# Substitutions in a minibinder for a cobalamin B12-binding domain-containing protein

The target is a cobalamin B12-binding domain-containing protein from Micromonospora.

Target sequence: MRVLLVAIDERRDRVALDALAAALAEDGIASLHLGAGLQPATLVDAVGRSRPTVVAVWSHSRHGRGPQILGTLAHVSGCRPTVVIAGKGWPPQTTPTAGMLGPCLGLADTVATVANLI

Starting binder sequence: PPPPTELEQLEDELEDNEANVEGLRELLAMPTYPRPNVKEKIERLARSNARVRKRFELAARRGGPRRELEKLRARIEATRREIEALQREIMAPQ

Backbone model:
């Protein structure tokens, strides 16, 4: 039912994450904008409380905390959201694991992917 | 881990500007925000980032001379403020 939005970098992913939230809202899809810089425990709590269908993770830079965030999401007990990875920050050869889709290269692809999952 | 050098900080800020100009392009492409006069402003910022990137690379090869880093910092900060202002302009209620 609910979509959580996470950015990897507090500054460089800000506009894209804001745009994603706005685009989803235009399509009538509510989302919780978590921003960036979340400690792993905070992210686990947010997923556990919200019990989202989708967690969308945006990253522009390949050298950010993307792998740490994905590792955190893979280990949340009792809740298995689909993780959508988006932006240029994911290597093209990244093979999505079970429960993961992407990488989505741009905003339109990301919105379409999220809309198909909810 | 050691704190970032001044060169690393400036490159991070330049990368922020580059990424956020890409974000502005994505925002403008959505049908919700028909701001045709903003497209040229975004493309001007993209060209400014490209010039700053070239200057940054030259300065970095020379060890980051202080006067050049100060000029780069000023331009990077000004561009950041323009990006923030354009995002607000695009996303403002009509």
């Amino acid at each position: 039912m609910r979509v959580l939005l996470v950015a990897i970098d507090e500054r460089r992913d800000r506009v894209a994450l804001d745009a994603l939230a706005a685009a989803l809202a235009e399509d009538g899809i509510a989302s919780l904008h978590l921003g960036a810089g979340l400690q792993p425990a905070t992210l686990v709590d947010a997923v556990g409380r919200s019990r989202p269908t989708v967690v969308a993770v945006w990253s522009h830079s390949r050298h950010g905390r993307g792998p740490q965030i994905l590792g955190t999401l893979a280990h949340v007990s009792g809740c298995r959201p689909t993780v959508v990875i988006a932006g240029k920050g994911w290597p093209p050869q990244t093979t999505p694991t079970a429960g993961m889709l992407g990488p989505c290269l741009g905003l339109a692809d990301t919105v379409a992917t999220v809309a198909n999952l909810i | 881990p050691p704190p970032p050098t001044e060169l690393e900080q400036l490159e991070d800020e330049l990368e922020d500007n580059e990424a956020n100009v890409e974000g502005l392009r994505e925002l403008l492409a959505m049908p919700t925000y028909p701001r045709p006069n903003v497209k040229e402003k975004i493309e001007r910022l993209a060209r400014s980032n490209a010039r700053v990137r070239k200057r940054f690379e030259l300065a970095a090869r020379r060890g980051g001379p202080r006067r050049e880093l100060e000029k780069l910092r000023a331009r990077i900060e000004a561009t950041r403020r323009e990006i923030e202002a354009l995002q607000r302009e695009i996303m403002a209620p009509q």

All structures and binding outcomes here are computed predictions, untested by experiment.

## 1. p.Glu26Thr

Introducing p.Glu26Thr into the starting binder, the first parent, sharply decreases its predicted affinity. Binder Glu26, in helix 1, rests against target Leu107, whereas the threonine variant cannot be placed reliably on the target. A short, β-branched side chain may lack the reach and suit the helix less well. The parent stays.

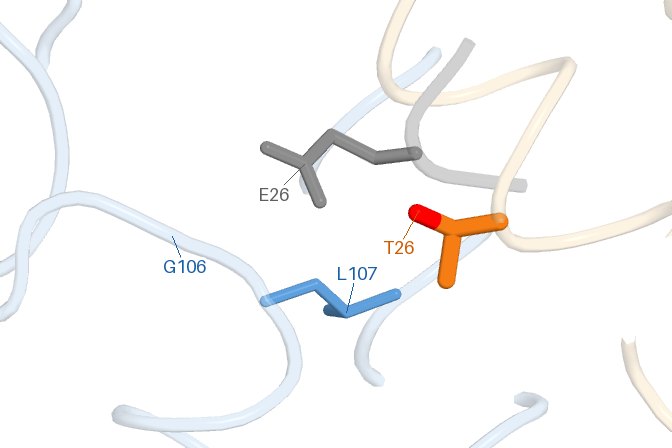
Close-up of p.Glu26Thr near target Gly106 and Leu107, with the old side chain gray, the new one orange and target residues blue. Each close-up shows one of several predicted models, with close polar atoms joined by dashes; the text counts only contacts that most of the models share.

## 2. p.Glu26Phe

For p.Glu26Phe, the prediction is much weaker affinity. An aromatic ring might seem a natural replacement for glutamate beside target Leu107, but no dependable binding arrangement emerges. Hydrophobicity alone appears insufficient here, and the parent is kept.

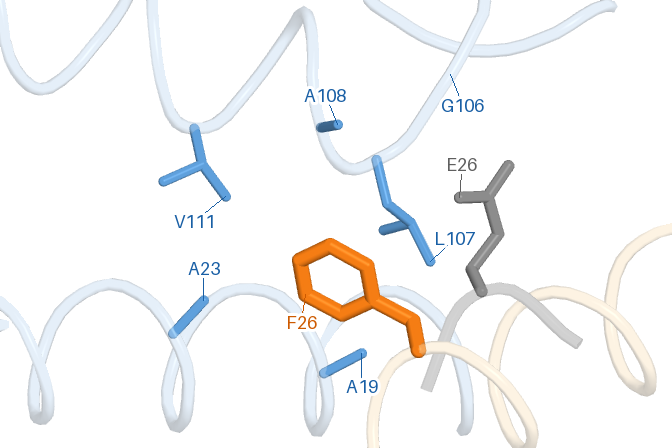
Close-up of p.Glu26Phe with target Ala19, Ala23, Leu107 and Val111.

## 3. p.Met30Arg

Set against the parent, the p.Met30Arg variant is a far stronger predicted binder. Methionine, in the loop after helix 1, touches target Ala23 and Leu107. Arginine keeps these contacts, extends to target Ala22 and Glu26, and forms a salt bridge with that glutamate. It probably suits this site because its aliphatic stem covers the nonpolar patch while its charged tip meets the acid.

Elsewhere, binder Leu27 gains contact with target Asp18, the backbone of binder Thr32 hydrogen-bonds to target Glu26, and binder Asn20 loses its bond to the backbone of target Val15. This variant becomes the parent.

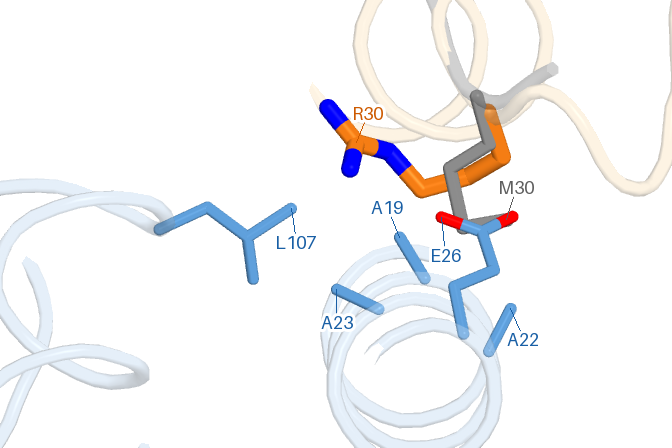
Close-up of p.Met30Arg, with the old binder laid onto the new pose, showing target Ala22, Ala23, Glu26 and Leu107.

## 4. p.Asn37Ile

Computed for p.Asn37Ile: tighter binding. Neither side chain at this helix 2 position makes lasting contact with the target. Binder Thr32 now packs against target Glu26, while binder Asn20 loses packing with target Arg12 and Val15, and binder Gln87 with Val15. These shifts do not clearly explain the gain, which may arise indirectly through the binder's own fold. Ile37 is carried forward with Arg30.

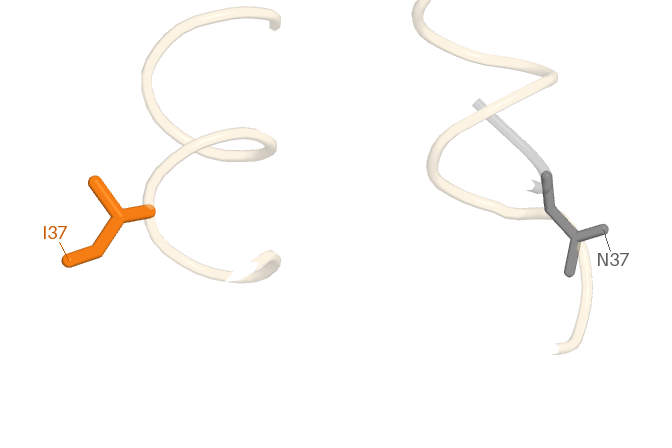
Close-up of p.Asn37Ile, with the old binder laid onto the new pose and no target residue near enough to draw.

## 5. p.Glu26Phe

On the parent carrying Arg30 and Ile37, the p.Glu26Phe variant's predicted affinity decreases. This time the ring finds a place, spreading beyond target Leu107 to Ala19, Ala23, Ala108 and Val111. Binder Asn20 and Tyr33 also regain contact with target Val15 and Ala22, respectively.

Earlier in helix 1, however, binder Glu15 switches its salt bridge from target Arg12 to Arg62, and binder Ala19 loses contact with Arg12. Binder Asp16 moves clear of the like-charged target Asp9. The extra packing may come at the cost of the fit around Arg12. The parent is retained.

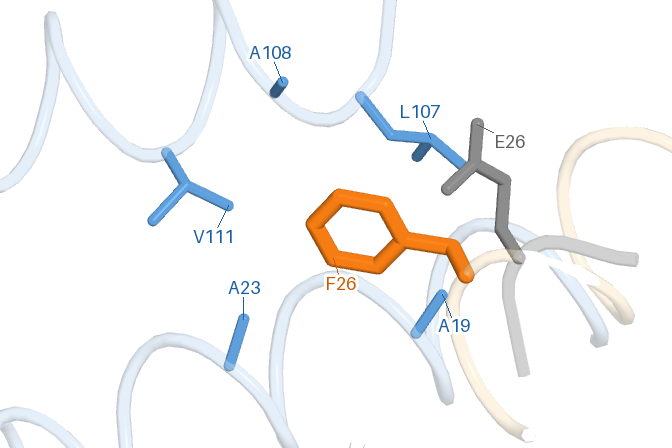
Close-up of p.Glu26Phe among target Ala19, Ala23, Leu107, Ala108 and Val111.

## 6. p.Asn20His

Consider p.Asn20His, which is expected to worsen binding greatly. Binder Asn20, in helix 1, hydrogen-bonds to the backbone of target Arg11, and histidine does the same. The contacts therefore leave the loss unexplained, though the bulkier ring may fit less comfortably. Asn20 stays.

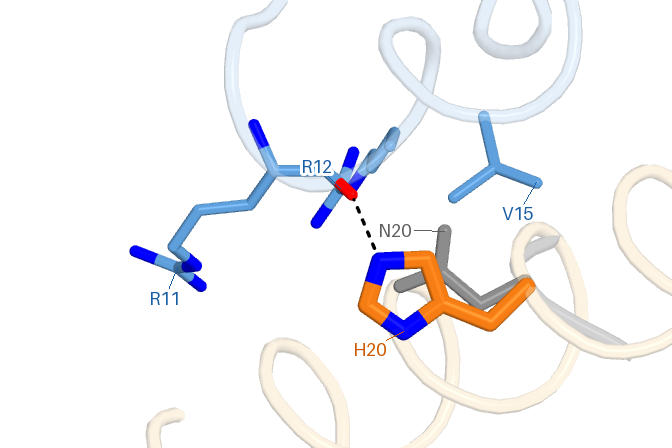
Close-up of p.Asn20His beside target Arg11, Arg12 and Val15.

## 7. p.Leu27Phe

Introducing p.Leu27Phe greatly lowers the binder's modelled affinity. Leucine, late in helix 1, lies against target Val15, Asp18 and Ala19. With phenylalanine, the complex has no well-defined arrangement, suggesting that a large, rigid ring cannot follow the target helix as leucine does. The parent is unchanged.

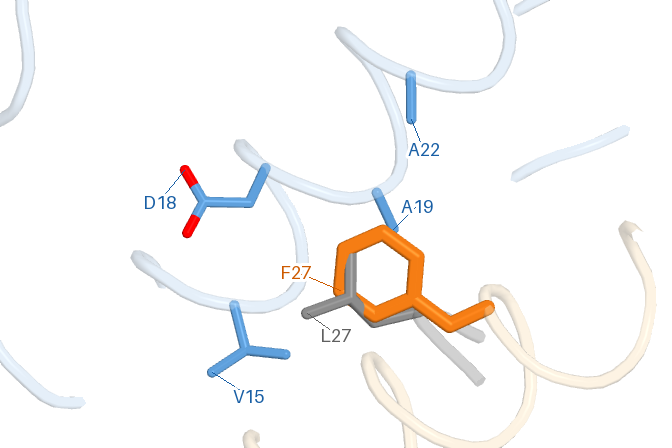
Close-up of p.Leu27Phe with target Val15, Asp18, Ala19 and Ala22.

## 8. p.Asn20Asp

The substitution p.Asn20Asp weakens predicted affinity. Aspartate exchanges the hydrogen bond to the backbone of target Arg11 for a salt bridge with its side chain. Binder Asn17 gains a hydrogen bond to Arg11, while binder Asp16 stops packing on target Arg12. The new charge pair apparently fails to compensate. Taken with the histidine result, this suggests that the site prefers both the size and the neutral amide of asparagine, which is retained.

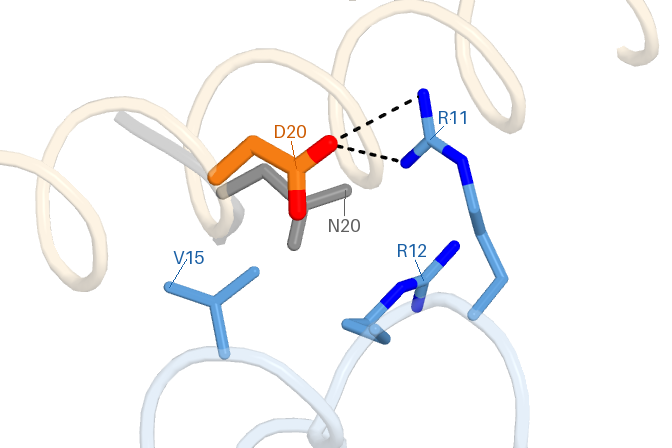
Close-up of p.Asn20Asp beside target Arg11, Arg12 and Val15.

## 9. p.Gly23Leu

Compared with the parent, the p.Gly23Leu variant is predicted to bind far more weakly. Binder Gly23, in helix 1, only grazes target Val15, Ala16 and Ala19, which could look like a gap to fill. Yet leucine yields no credible docked structure. The absence of a side chain probably lets the helices approach closely, and glycine stays.

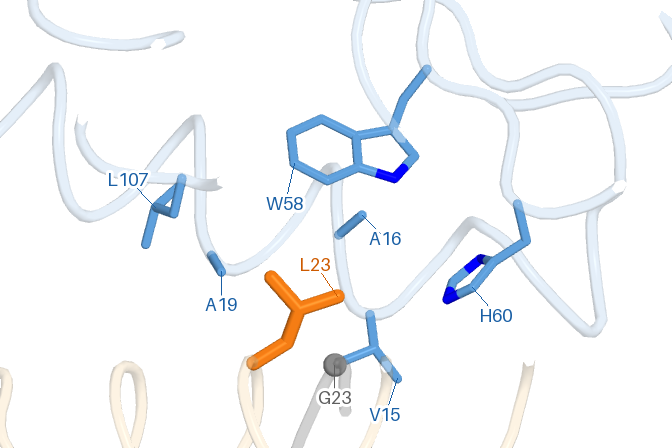
Close-up of p.Gly23Leu with target Val15, Ala16, Ala19, Trp58, His60 and Leu107.

## 10. p.Asp12Glu

Computed for p.Asp12Glu: essentially unaltered binding. Binder Asp12, in helix 1, forms salt bridges with target Arg11 and Arg12, plus a backbone hydrogen bond with Arg12. The longer glutamate keeps both interactions with Arg12 but gives up Arg11, suggesting that pairing with Arg12 matters more here. With no clear gain, the parent stands.

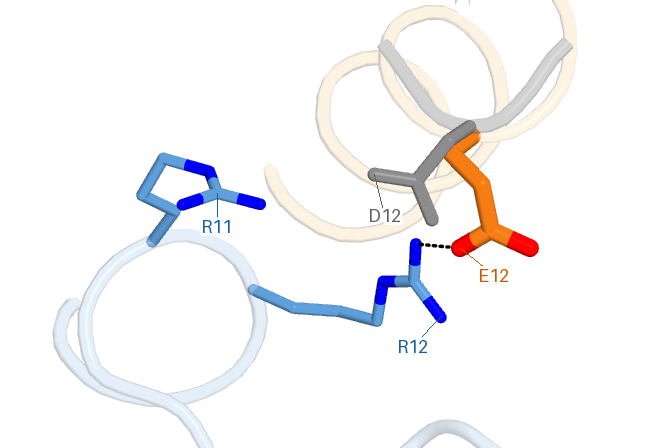
Close-up of p.Asp12Glu beside target Arg11 and Arg12.

## 11. p.Ala19Glu

The p.Ala19Glu variant's predicted affinity falls steeply. Binder Ala19, in helix 1, nestles against target Arg12 and His60. Glutamate instead forms a salt bridge with target Arg14, and both packs against and hydrogen-bonds to target Trp58 and His60.

The binder shifts position: its Asp16 now engages target Arg14 and His60, while its Asp12 and Glu15 lose their hold on target Arg12. The longer, charged side chain seems incompatible with the original seating, and the new contacts do not make up for it. Alanine is kept.

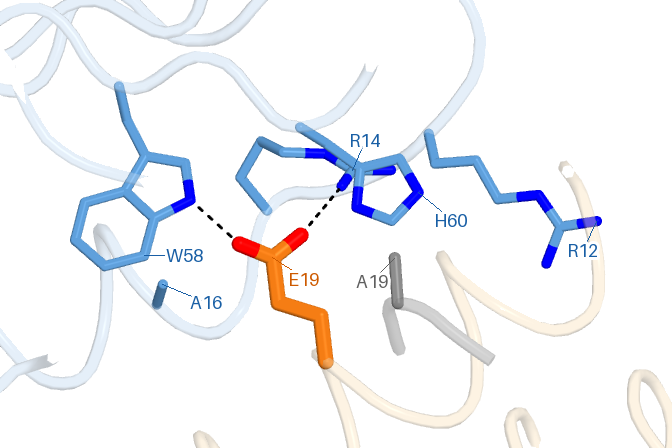
Close-up of p.Ala19Glu with target Arg12, Arg14, Trp58 and His60.

## 12. p.Leu27Val

Consider p.Leu27Val, which is predicted to impair binding severely. Leucine's packing on target Val15, Asp18 and Ala19 gives way to a complex with no reliable placement. Valine is shorter and less favorable in a helix. Since the larger phenylalanine also fares badly, the site seems to need leucine's shape as well as its hydrophobicity. The parent stays.

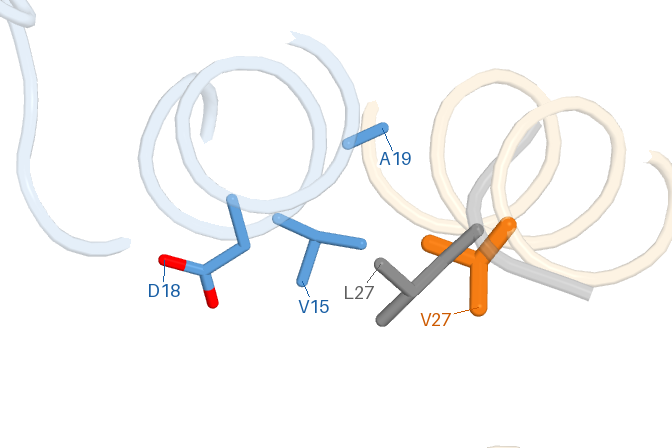
Close-up of p.Leu27Val with target Val15, Asp18 and Ala19.

## 13. p.Pro31Met

Introducing p.Pro31Met causes a large drop in computed affinity. In the parent, this loop proline lies against target Glu26; with methionine, the binder's position becomes uncertain. Proline restricts the backbone and may hold the neighboring binder residues Arg30 and Thr32 ready to meet that glutamate. It is retained.

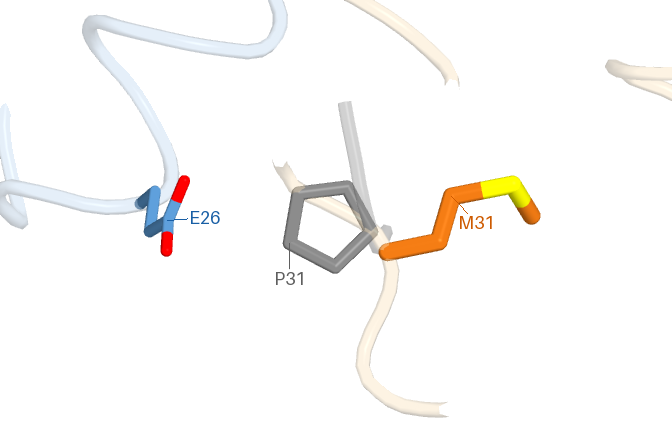
Close-up of p.Pro31Met beside target Glu26.

## 14. p.Thr32Ser

For p.Thr32Ser, predicted affinity improves. Both residues at this loop position pack on target Glu26 and hydrogen-bond to it through backbone and side chain, so the contacts do not account for the difference. Dropping the methyl group may let the hydroxyl or the loop settle more easily. Ser32 joins Arg30 and Ile37 in the parent.

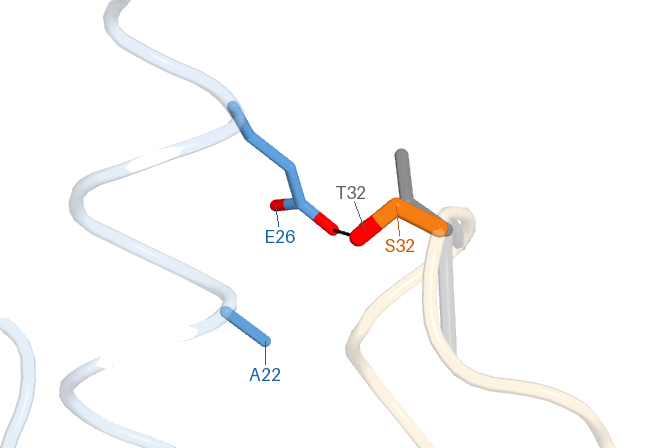
Close-up of p.Thr32Ser with target Ala22 and Glu26.

## 15. p.Glu15Asn

Against this parent, the p.Glu15Asn variant is a much weaker binder in the prediction. Binder Glu15, in helix 1, forms a salt bridge with target Arg12, which the shorter, neutral asparagine scarcely reaches. A new salt bridge between binder Lys41 and target Asp18 does not offset the loss. Charge and reach both plausibly matter, and Glu15 stays.

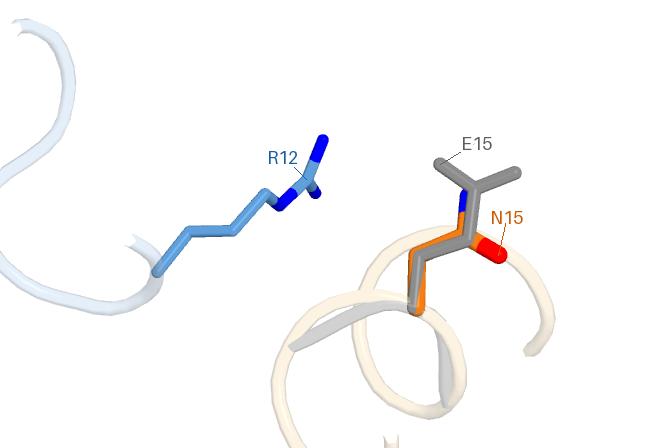
Close-up of p.Glu15Asn beside target Arg12.

## 16. p.Pro31Asn

Computed for p.Pro31Asn: much weaker binding. Proline's packing on target Glu26 is replaced by a hydrogen bond from the new residue's backbone. Meanwhile, binder Arg30 loses contact with target Leu107, and binder Asp12 loses its salt bridge to target Arg11. As with methionine, a more flexible loop is a plausible cause. The parent is kept.

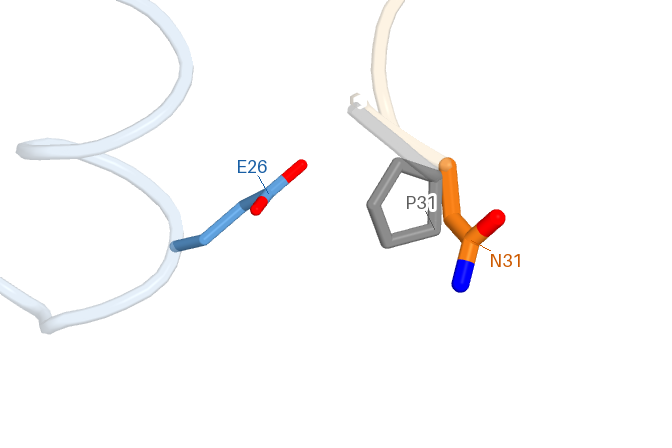
Close-up of p.Pro31Asn beside target Glu26.

## What this target wants from a binder

The best design carries p.Met30Arg, p.Thr32Ser and p.Asn37Ile. Its interface is modelled with confidence, and it is predicted to bind far better than the starting design.

Final binder sequence: PPPPTELEQLEDELEDNEANVEGLRELLARPSYPRPIVKEKIERLARSNARVRKRFELAARRGGPRRELEKLRARIEATRREIEALQREIMAPQ

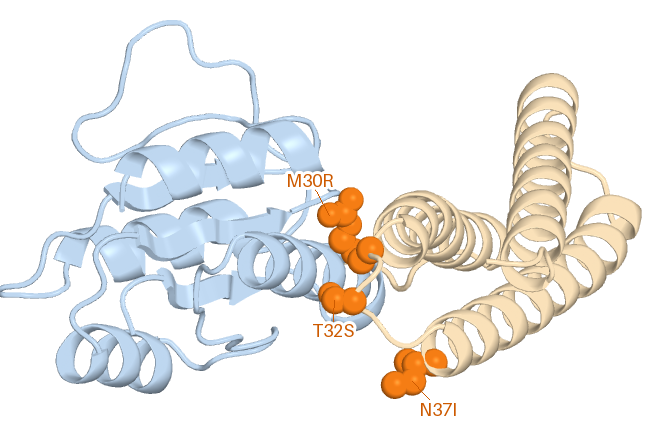
The final complex, with the target pale blue, the binder pale orange and the side chains that differ from the start as orange spheres.

The predictions favor an interface carried by binder helix 1 and the following loop. Target Arg11 and Arg12 call for acids: aspartate or glutamate at binder position 12, and glutamate at 15. Binder Asp16 also pairs with these arginines, and binder Glu22 with target Lys88, though neither is varied here.

Along the middle of the helix, the models favor a close fit: alanine at binder position 19, asparagine at 20, glycine at 23 and leucine at 27, with Leu24 also touching target Val15. Beside target Leu107, the binder's Glu26 is preferred to threonine or phenylalanine.

Around target Glu26, the favored loop offers a long, positive arginine at position 30, a rigid proline at 31 and a small, hydroxyl-bearing serine at 32. Isoleucine at binder position 37 appears to help indirectly.

The predictions argue against adding bulk at binder positions 19, 20 and 23, reshaping Leu27, removing the charge at 15 or replacing Pro31. New packing or salt bridges bring no predicted benefit in the variants that disturb the hold on target Arg12.